The target was a metal-dependent phosphohydrolase from the archaeal order Halobacteriales, possibly a single domain of the full protein. Its binding site combined a helical surface with neighbouring loops, and the starting design was a 93-residue minibinder.

Target sequence: MGESGPETGFIDTYTGERFHPLDPEPATIRLEDIAQGLANTCRYSGQCRFFYSVGLHSLYVSEEVARDHGPLVQLYGLLHDASEAYLADVPGPVKNGFSDYQAAENRIQNAVWTAFDLSDPDETETTAVKEADVRLLHYEADTLIPTNDWTEAQDDVDYDLKVDSRSDIRERFVERGQSLLRDIEAA

Starting binder: GDDDDDDDEIFHRIMMRLARKQFVKYLKKIVRKANGDDDDDDDLTVVFSEEEKEIVREMLLRFVSRFNYYMGTPLDDEDAEIIFKLVIEEFQQ

The predicted pose of the binder on its target:
Amino acid sequence: MGESGPETGFIDTYTGERFHPLDPEPATIRLEDIAQGLANTCRYSGQCRFFYSVGLHSLYVSEEVARDHGPLVQLYGLLHDASEAYLADVPGPVKNGFSDYQAAENRIQNAVWTAFDLSDPDETETTAVKEADVRLLHYEADTLIPTNDWTEAQDDVDYDLKVDSRSDIRERFVERGQSLLRDIEAA
Amino acid sequence: GDDDDDDDEIFHRIMMRLARKQFVKYLKKIVRKANGDDDDDDDLTVVFSEEEKEIVREMLLRFVSRFNYYMGTPLDDEDAEIIFKLVIEEFQQ
């Protein structure tokens, strides 16, 4: 007699997991699936000058926090948008009226933390990631959004935003995530 | 769970603080440019008329909409009103 599980409400992930976005199980979350989904998801709803993935953005947030923070905060930076690997990058103005969508994002993000044996980030750690995100935002918007008129140039930020190989982005993401996980375990 | 509610409050408080800080920087640049002052580092004290406050409120609403778009955040009109009051207080100190 075979076991039966949920046969609806799942997506098939890149590594072959049946992932349920509205009832996420940490056991079905893989770093490679996150990396694949984020590398193929364009920021700004695709309204930017060229394809700029959430995966590449996440790599740069992780590198930005590395200026002042150790491996744990760097990993929080790398994974801070991980729910978007499964739910896409929905603009904030759209989400404001859809609390169930926001709750679904939060449940996936919590499942991601659990999948990697991490606690939820505390206020200091969250602030560090979000401040890096804002600094990177200024550089990104200035480069990517032709009509941008509200941000400041960032002289000490020099990331290459035009990386054409999505498989290179995925591989960099996985390698960095694995390296940070090892560093956290060694500490 | 109760821990999930605490995390939501922390995240929301952080995003409110960051949005306020970014708007203050933006508003200072606009006010300094209108006054012909190029020094970005000066503390700025301004008493806004009621008409000027409404202009600032409109600027802030557009700014929060952009902040939400760029940061992926769901700040609403009530959040924007809270930020507005804090910004006005900060400039009048």
């Amino acid at each position: 007699m075979g076991e039966s599980g949920p046969e609806t409400g799942f997506i098939d992930t890149y590594t072959g997991e049946r992932f349920h976005p509205l009832d996420p199980e940490p056991a079905t979350i893989r770093l490679e699936d996150i990396a694949q989904g984020l590398a193929n998801t364009c920021r700004y709803s695709g309204q930017c000058r060229f394809f700029y993935s959430v995966g590449l953005h996440s790599l740069y947030v992780s590198e930005e926090v590395a200026r002042d923070h150790g491996p744990l905060v760097q990993l929080y930076g790398l994974l801070h948008d991980a729910s978007e690997a499964y739910l896409a990058d929905v603009p904030g103005p759209v989400k404001n009226g859809f609390s169930d969508y926001q709750a679904a994002e939060n449940r996936i993000q919590n499942a991601v933390w659990t999948a990697f044996d991490l606690s939820d980030p505390d206020e200091t750690e969250t602030t560090a990631v979000k401040e890096a995100d804002v600094r990177l935002l200024h550089y990104e918007a200035d480069t990517l959004i032709p009509t941008n008129d509200w941000t400041e140039a960032q002289d000490d930020v020099d990331y290459d935003l035009k990386v054409d190989s999505r498989s290179d982005i995925r591989e960099r993401f996985v390698e960095r995530g694995q390296s940070l996980l090892r560093d956290i375990e060694a500490a | 769970g109760d821990d999930d509610d605490d995390d939501d409050e922390i995240f929301h408080r952080i995003m409110m603080r960051l949005a306020r800080k970014q708007f203050v920087k933006y508003l200072k640049k606009i006010v300094r440019k209108a006054n012909g002052d190029d020094d970005d580092d000066d503390d700025l004290t301004v008493v806004f008329s009621e008409e000027e406050k409404e202009i600032v409120r409109e600027m802030l609403l557009r700014f929060v909409s952009r902040f939400n778009y760029y940061m992926g955040t769901p700040l609403d009109d009530e959040d924007a009103e809270i930020i507005f009051k804090l910004v006005i207080e900060e400039f009048q100190q």

The binder's first helix ran along the target from Glu123 to His138. Its second helix and the following loop reached target Tyr44, Leu137, Trp150 and the stretch from Pro91 to Asn96.

All structures and outcomes here reflect a computational assessment of the interface, and none was measured at the bench. Each mutant was built on and compared with the best design so far, called the reference. Substitutions always refer to the binder.

## Mutant 1

D8S, Y70F and D76T together left predicted affinity essentially unchanged. In the binder's second helix, Phe70 filled the same largely hydrophobic patch as the tyrosine, formed by target Tyr44, Leu137, Ala141, Ile145 and Trp150, and its backbone gained a hydrogen bond to target Arg43. This suggested that the ring mattered more than its hydroxyl. Binder Ser8 hydrogen-bonded to target Asn106, which the aspartate had only grazed, while position 76 remained marginal to target Asn96. The starting design stayed the reference.

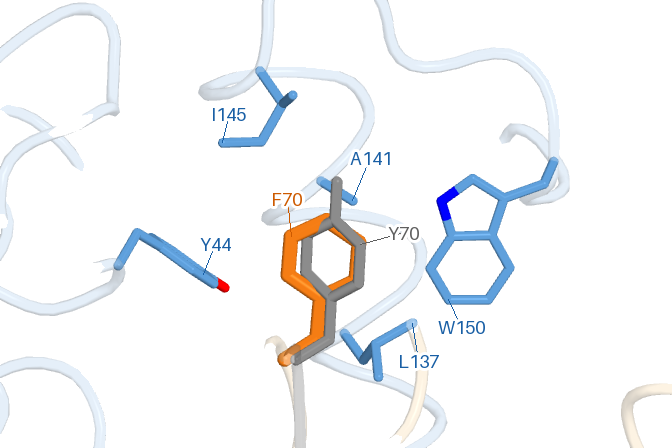
Y70F among target Tyr44, Leu137, Ala141, Ile145 and Trp150, with the old side chain in gray, the new one in orange and target residues in blue. Here and below, any dashes link polar atoms that lie close in one sampled model; only those that persist from model to model count as bonds in the text.

## Mutant 2

Combining F11A with Y70R gave a poorer predicted binder. The complex could not be modelled reliably, so the new contacts were unknown. Binder Phe11, in the first helix, had rested against target Lys130, and Tyr70 had occupied the hydrophobic patch. A charged arginine would plausibly suit that patch badly, but the two substitutions were not separated. Both were discarded.

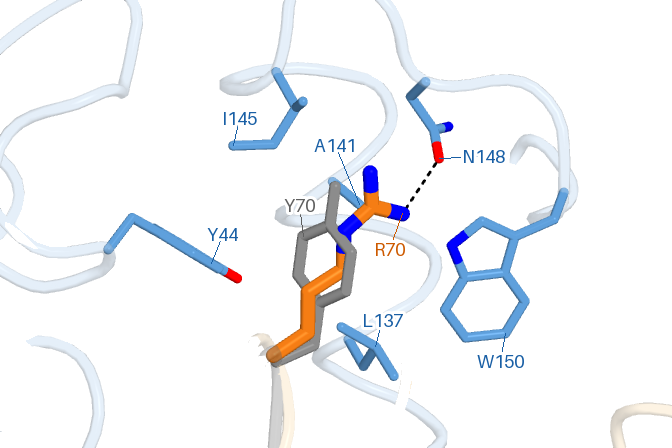
Y70R with target Tyr44, Leu137, Ala141, Ile145, Asn148 and Trp150.

## Mutant 3

With F11N alone, predicted affinity held about level. Binder Asn11 only brushed target Thr126 and Lys130, giving up the phenylalanine's closer contact with the lysine. That contact apparently contributed little, which pointed toward Y70R as the likelier problem in the previous mutant. The reference kept Phe11.

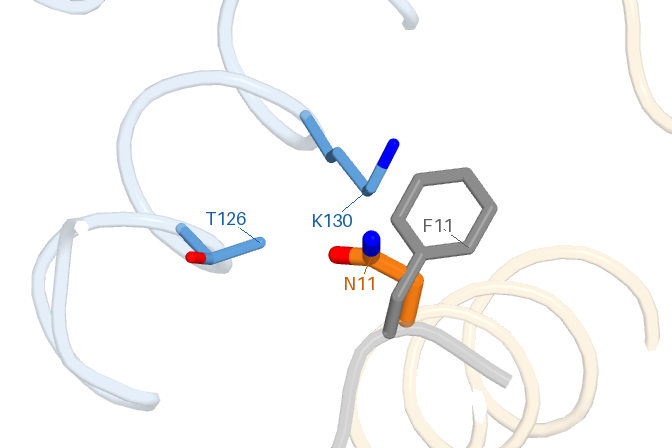
F11N beside target Thr126 and Lys130.

## Mutant 4

Predicted affinity fell when R13K, K21I and M71F were introduced together. Binder Lys13 preserved the salt bridge to target Glu123, and Phe71, like the methionine, lay against target Asp133, Val134 and Leu137. Binder Ile21, however, could not replace the lysine's salt bridge to target Glu131. Elsewhere, binder Arg17 lost its hydrogen bond to target Thr127. The missing charge pair was a plausible cause, although a bulkier, stiffer residue at 71 may also have contributed. The mutant was set aside.

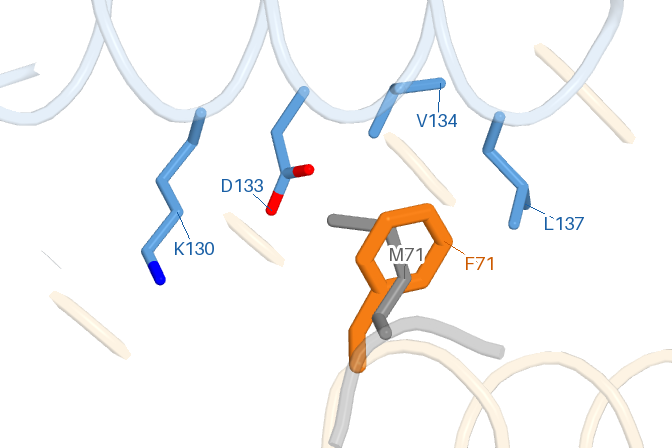
M71F against target Lys130, Asp133, Val134 and Leu137.

## Mutant 5

The mutant carrying F11W and F63I was a poorer predicted binder. It yielded no dependable model of the complex. In the reference, binder Phe63 in the second helix had contacted target Trp150, and a shorter, branched isoleucine might cover that ring less well. Alternatively, tryptophan at binder position 11 might have been too large beside target Lys130. Neither substitution was kept.

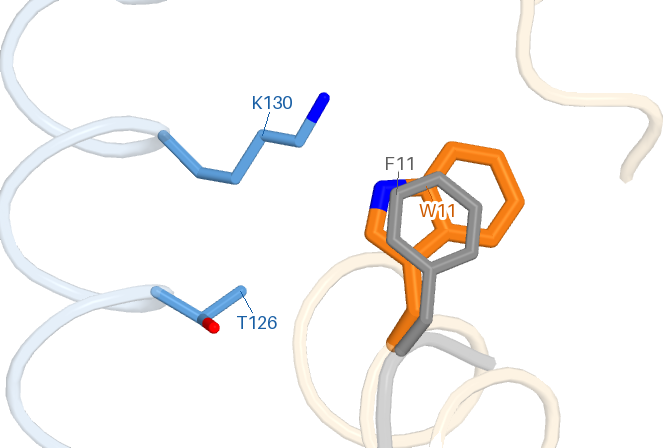
F11W near target Thr126 and Lys130.

## Mutant 6

I10M with F63Y raised predicted affinity. Binder Met10 contacted target Glu123 much as the isoleucine had. Binder Tyr63 kept the contact with target Trp150 and also reached target His138, lying against it and forming a hydrogen bond. Binder Gln22 lost its own hydrogen bond to that histidine but stayed in contact, while binder Leu18 and Tyr26 gained contacts with target Val134 and Thr151, respectively. An aromatic ring with a polar tip appeared well matched to the tryptophan and histidine, though F63Y was not tested alone. This mutant became the reference.

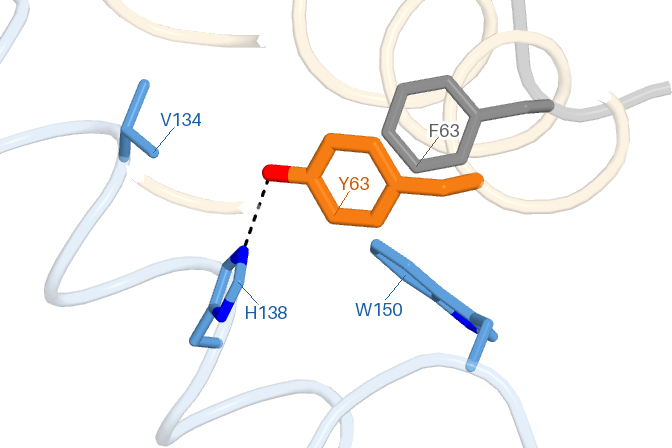
F63Y with target Val134, His138 and Trp150.

## Mutant 7

F11N, A34E and M71Q together lowered predicted affinity. Binder Asn11 again made only glancing contacts, and position 34 had no stable target partner as either residue. Binder Gln71 stayed against target Val134 and Leu137 but lost the methionine's contact with Asp133. Since F11N had been neutral earlier, a polar amide on this hydrophobic surface was the likeliest cost, although it was not isolated. The reference was retained.

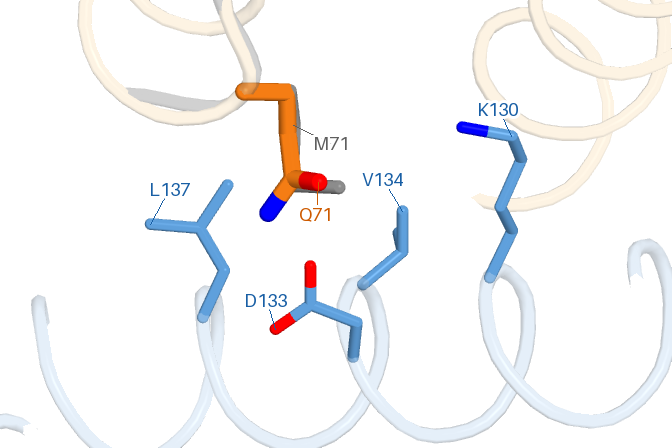
M71Q with target Lys130, Asp133, Val134 and Leu137.

## Mutant 8

Predicted affinity fell sharply with G72A and P74H. No trustworthy binding geometry emerged. Both positions lay in the loop after the binder's second helix, where Gly72 had skimmed target Gly92 and Asn96, and Pro74 had skimmed Asn96. Such light contacts did not explain so large a loss. Glycine allows backbone angles that alanine disfavors and proline stiffens a chain, so an altered loop shape was one possibility. The pair was dropped.

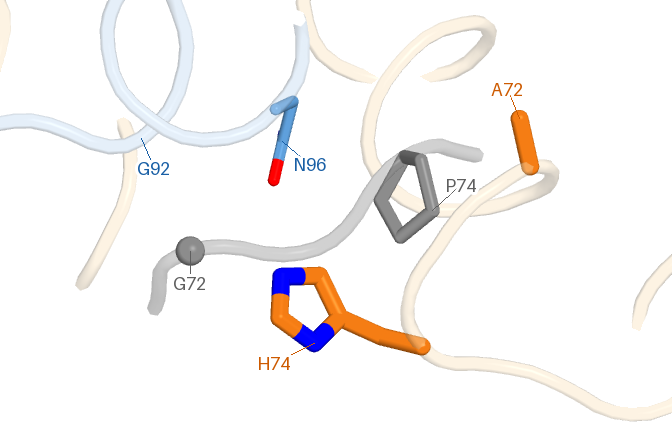
G72A and P74H, laid onto the reference's pose, near target Gly92 and Asn96.

## Mutant 9

The combination of I14T, Y26L and Y69F made a poorer predicted binder. Binder Ile14 had nestled among target Glu123, Thr126, Thr127 and Lys130, whereas threonine only grazed Thr127. Binder Tyr26 had covered target Trp150, Thr151 and Glu152, but leucine reached only Glu152. Binder Phe69 kept target Pro93 and lost Pro91. In addition, binder Arg13 lost its salt bridge, and Arg17 exchanged its hydrogen bond for a salt bridge to target Glu131. With contacts thinning at every substituted site, no single cause could be assigned, and the reference stood.

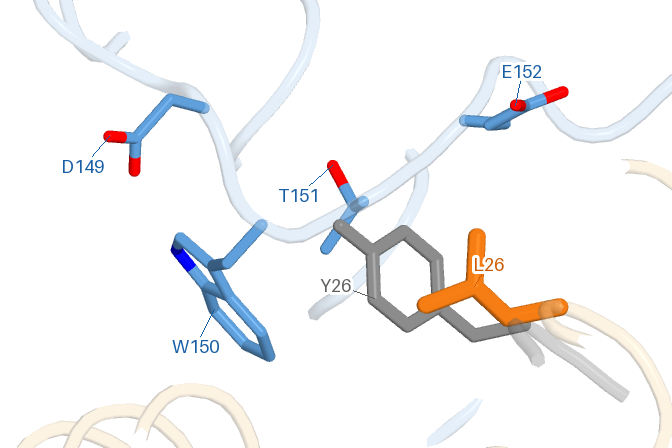
Y26L beside target Asp149, Trp150, Thr151 and Glu152.

## Mutant 10

I14G, K29N and Y69T produced no appreciable change in predicted affinity. Binder Gly14 made no lasting contact, and binder Arg13 and Arg17 again lost their links to target Glu123 and Thr127. Binder Asn29 hydrogen-bonded to target Glu152, where the lysine had bonded to the Ala153 backbone. Binder Thr69 kept target Pro93, lost Pro91 and formed a backbone-to-backbone hydrogen bond with Gly92.

Either the new bonds offset the losses, or Ile14 and Tyr69 mattered less than their contacts implied. The second reading would implicate Y26L in the previous mutant. These substitutions were not adopted.

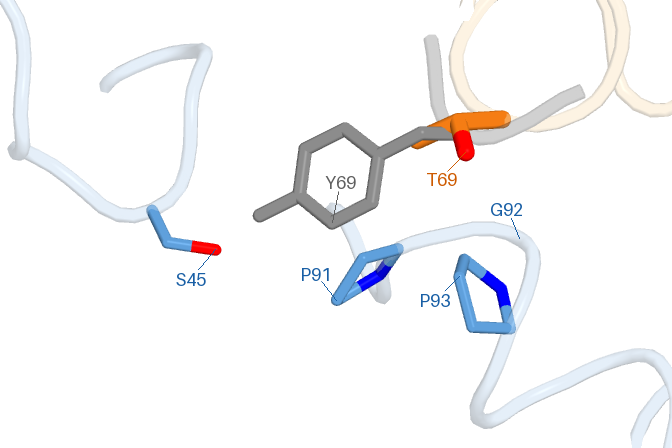
Y69T with target Ser45, Pro91, Gly92 and Pro93.

## Mutant 11

Q22Y alone brought a large rise in predicted affinity. Binder Gln22, in the first helix, had contacted target Val134 and His138. The tyrosine kept those partners, extended across target Glu131, Arg135 and Gln154, and hydrogen-bonded to Glu131. Its broad ring probably filled space that glutamine had left open, while its hydroxyl suited the charged edge of the site. This mutant became the new reference.

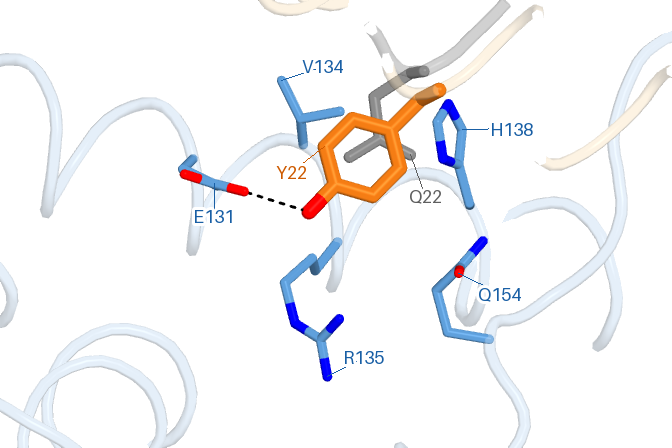
Q22Y among target Glu131, Val134, Arg135, His138 and Gln154.

## Mutant 12

With the single substitution K21N, predicted affinity fell. Binder Lys21 had formed a salt bridge with target Glu131, but the shorter, neutral asparagine found no stable partner. Neighbouring Tyr22 also lost its hydrogen bond to Glu131 and its contacts with that residue and Arg135. A new salt bridge from binder Arg17 to Glu131 did not make up the difference. Consistent with the earlier mutant containing K21I, the lysine appeared valuable, here perhaps also by holding the glutamate in place for Tyr22. Lys21 was kept.

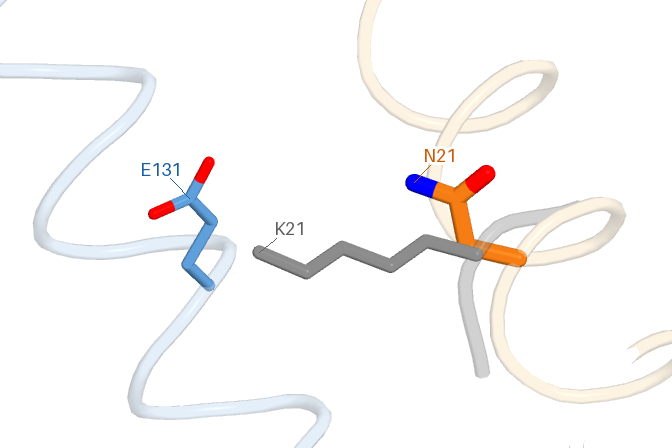
K21N next to target Glu131.

## Mutant 13

D39S, R62K and P74K jointly gave a better predicted binder. Binder position 39, in a loop, stayed clear of the target. In the second helix, Arg62 had lacked a consistent partner, whereas Lys62 contacted target Trp150 and took over the salt bridge to Asp149 from binder Arg66. Binder Lys74 rested against target Asn96, with which the proline had no steady contact in this reference.

Lysine's hydrocarbon stem and charged tip plausibly suited the adjacent tryptophan and aspartate, but credit could not be divided, and all three substitutions entered the reference. Proline at 74 was evidently replaceable, making G72A the stronger suspect in mutant 8, though histidine at 74 may itself have fitted poorly.

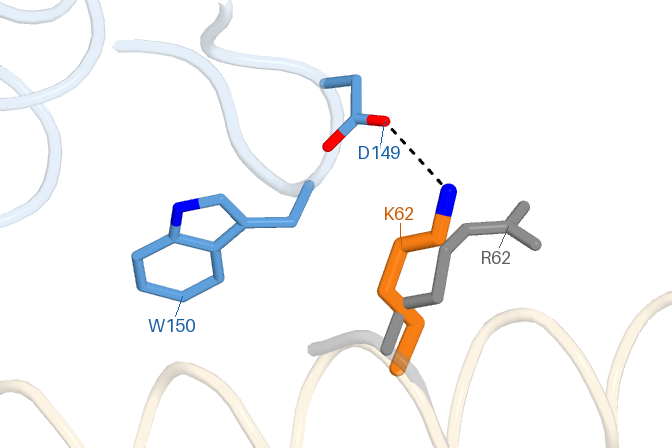
R62K beside target Asp149 and Trp150.

## Mutant 14

F11N, applied to the updated reference, left predicted affinity about where it was. This time binder Asn11 retained the phenylalanine's contact with target Lys130. The result again suggested that the position did not need an aromatic ring. The reference was unchanged.

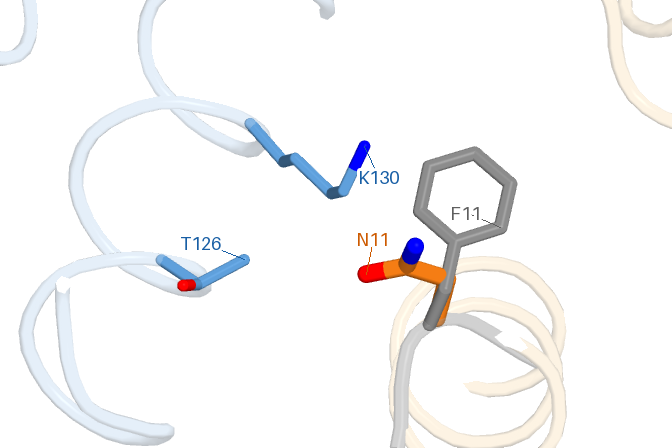
F11N alongside target Thr126 and Lys130.

## Mutant 15

Predicted affinity dropped with M15Q and L18A. Binder Gln15 lost the methionine's contact with target Lys130. Binder Leu18 had sat among target Lys130, Glu131 and Val134, whereas alanine only skimmed the lysine and valine. Binder Tyr22 also lost its hydrogen bond to Glu131 and its contacts with His138 and Gln154. The hydrophobic residues of the first helix probably helped seat that tyrosine, although their separate roles were unresolved. The mutant was not carried forward.

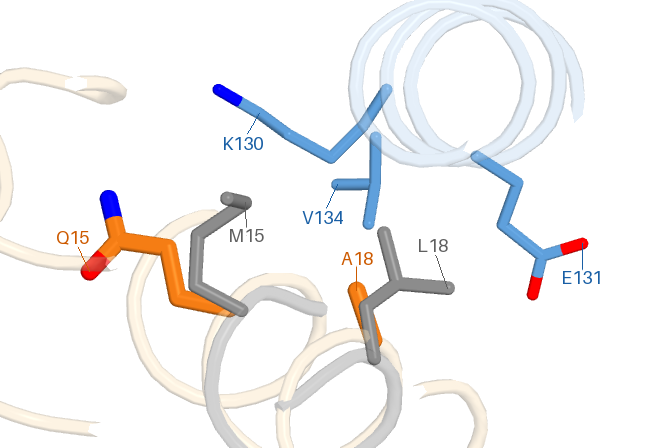
L18A and M15Q facing target Lys130, Glu131 and Val134.

## Resulting design

Mutant 13 was the best design overall, carrying I10M, Q22Y, D39S, R62K, F63Y and P74K. It was a far better predicted binder than the starting design, and its interface was modelled with confidence.

Final binder: GDDDDDDDEMFHRIMMRLARKYFVKYLKKIVRKANGDDSDDDDLTVVFSEEEKEIVREMLLKYVSRFNYYMGTKLDDEDAEIIFKLVIEEFQQ

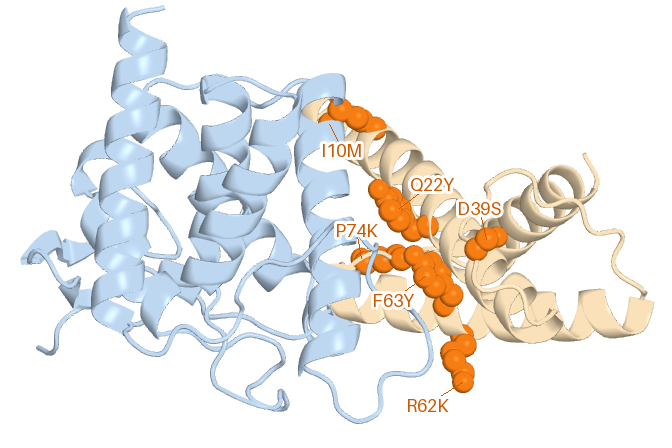
The whole final complex, with the target in pale blue, the binder in pale orange and side chains that differ from the start as orange spheres.

The predictions favored aromatic side chains with polar tips around target Glu131, Val134, His138 and Trp150. The clearest evidence, from single substitutions, supported tyrosine at binder position 22 and lysine at 21, both engaging Glu131. Combined substitutions supported tyrosine at 63 between His138 and Trp150, tyrosine at 26 over the Trp150 loop, and lysines at 62 and 74 facing Asp149 and Asn96. They also pointed to hydrophobic residues at binder positions 15 and 18, methionine at 71, and tyrosine or phenylalanine at 70 against target Tyr44 and Leu137.

Binder position 11 accepted asparagine, and positions 14 and 69 tolerated smaller residues in one combination. The predictions argued against removing the charge at 21 and, less directly, against shrinking 18 or 26, placing arginine at 70 or glutamine at 71, and replacing the loop glycine at 72.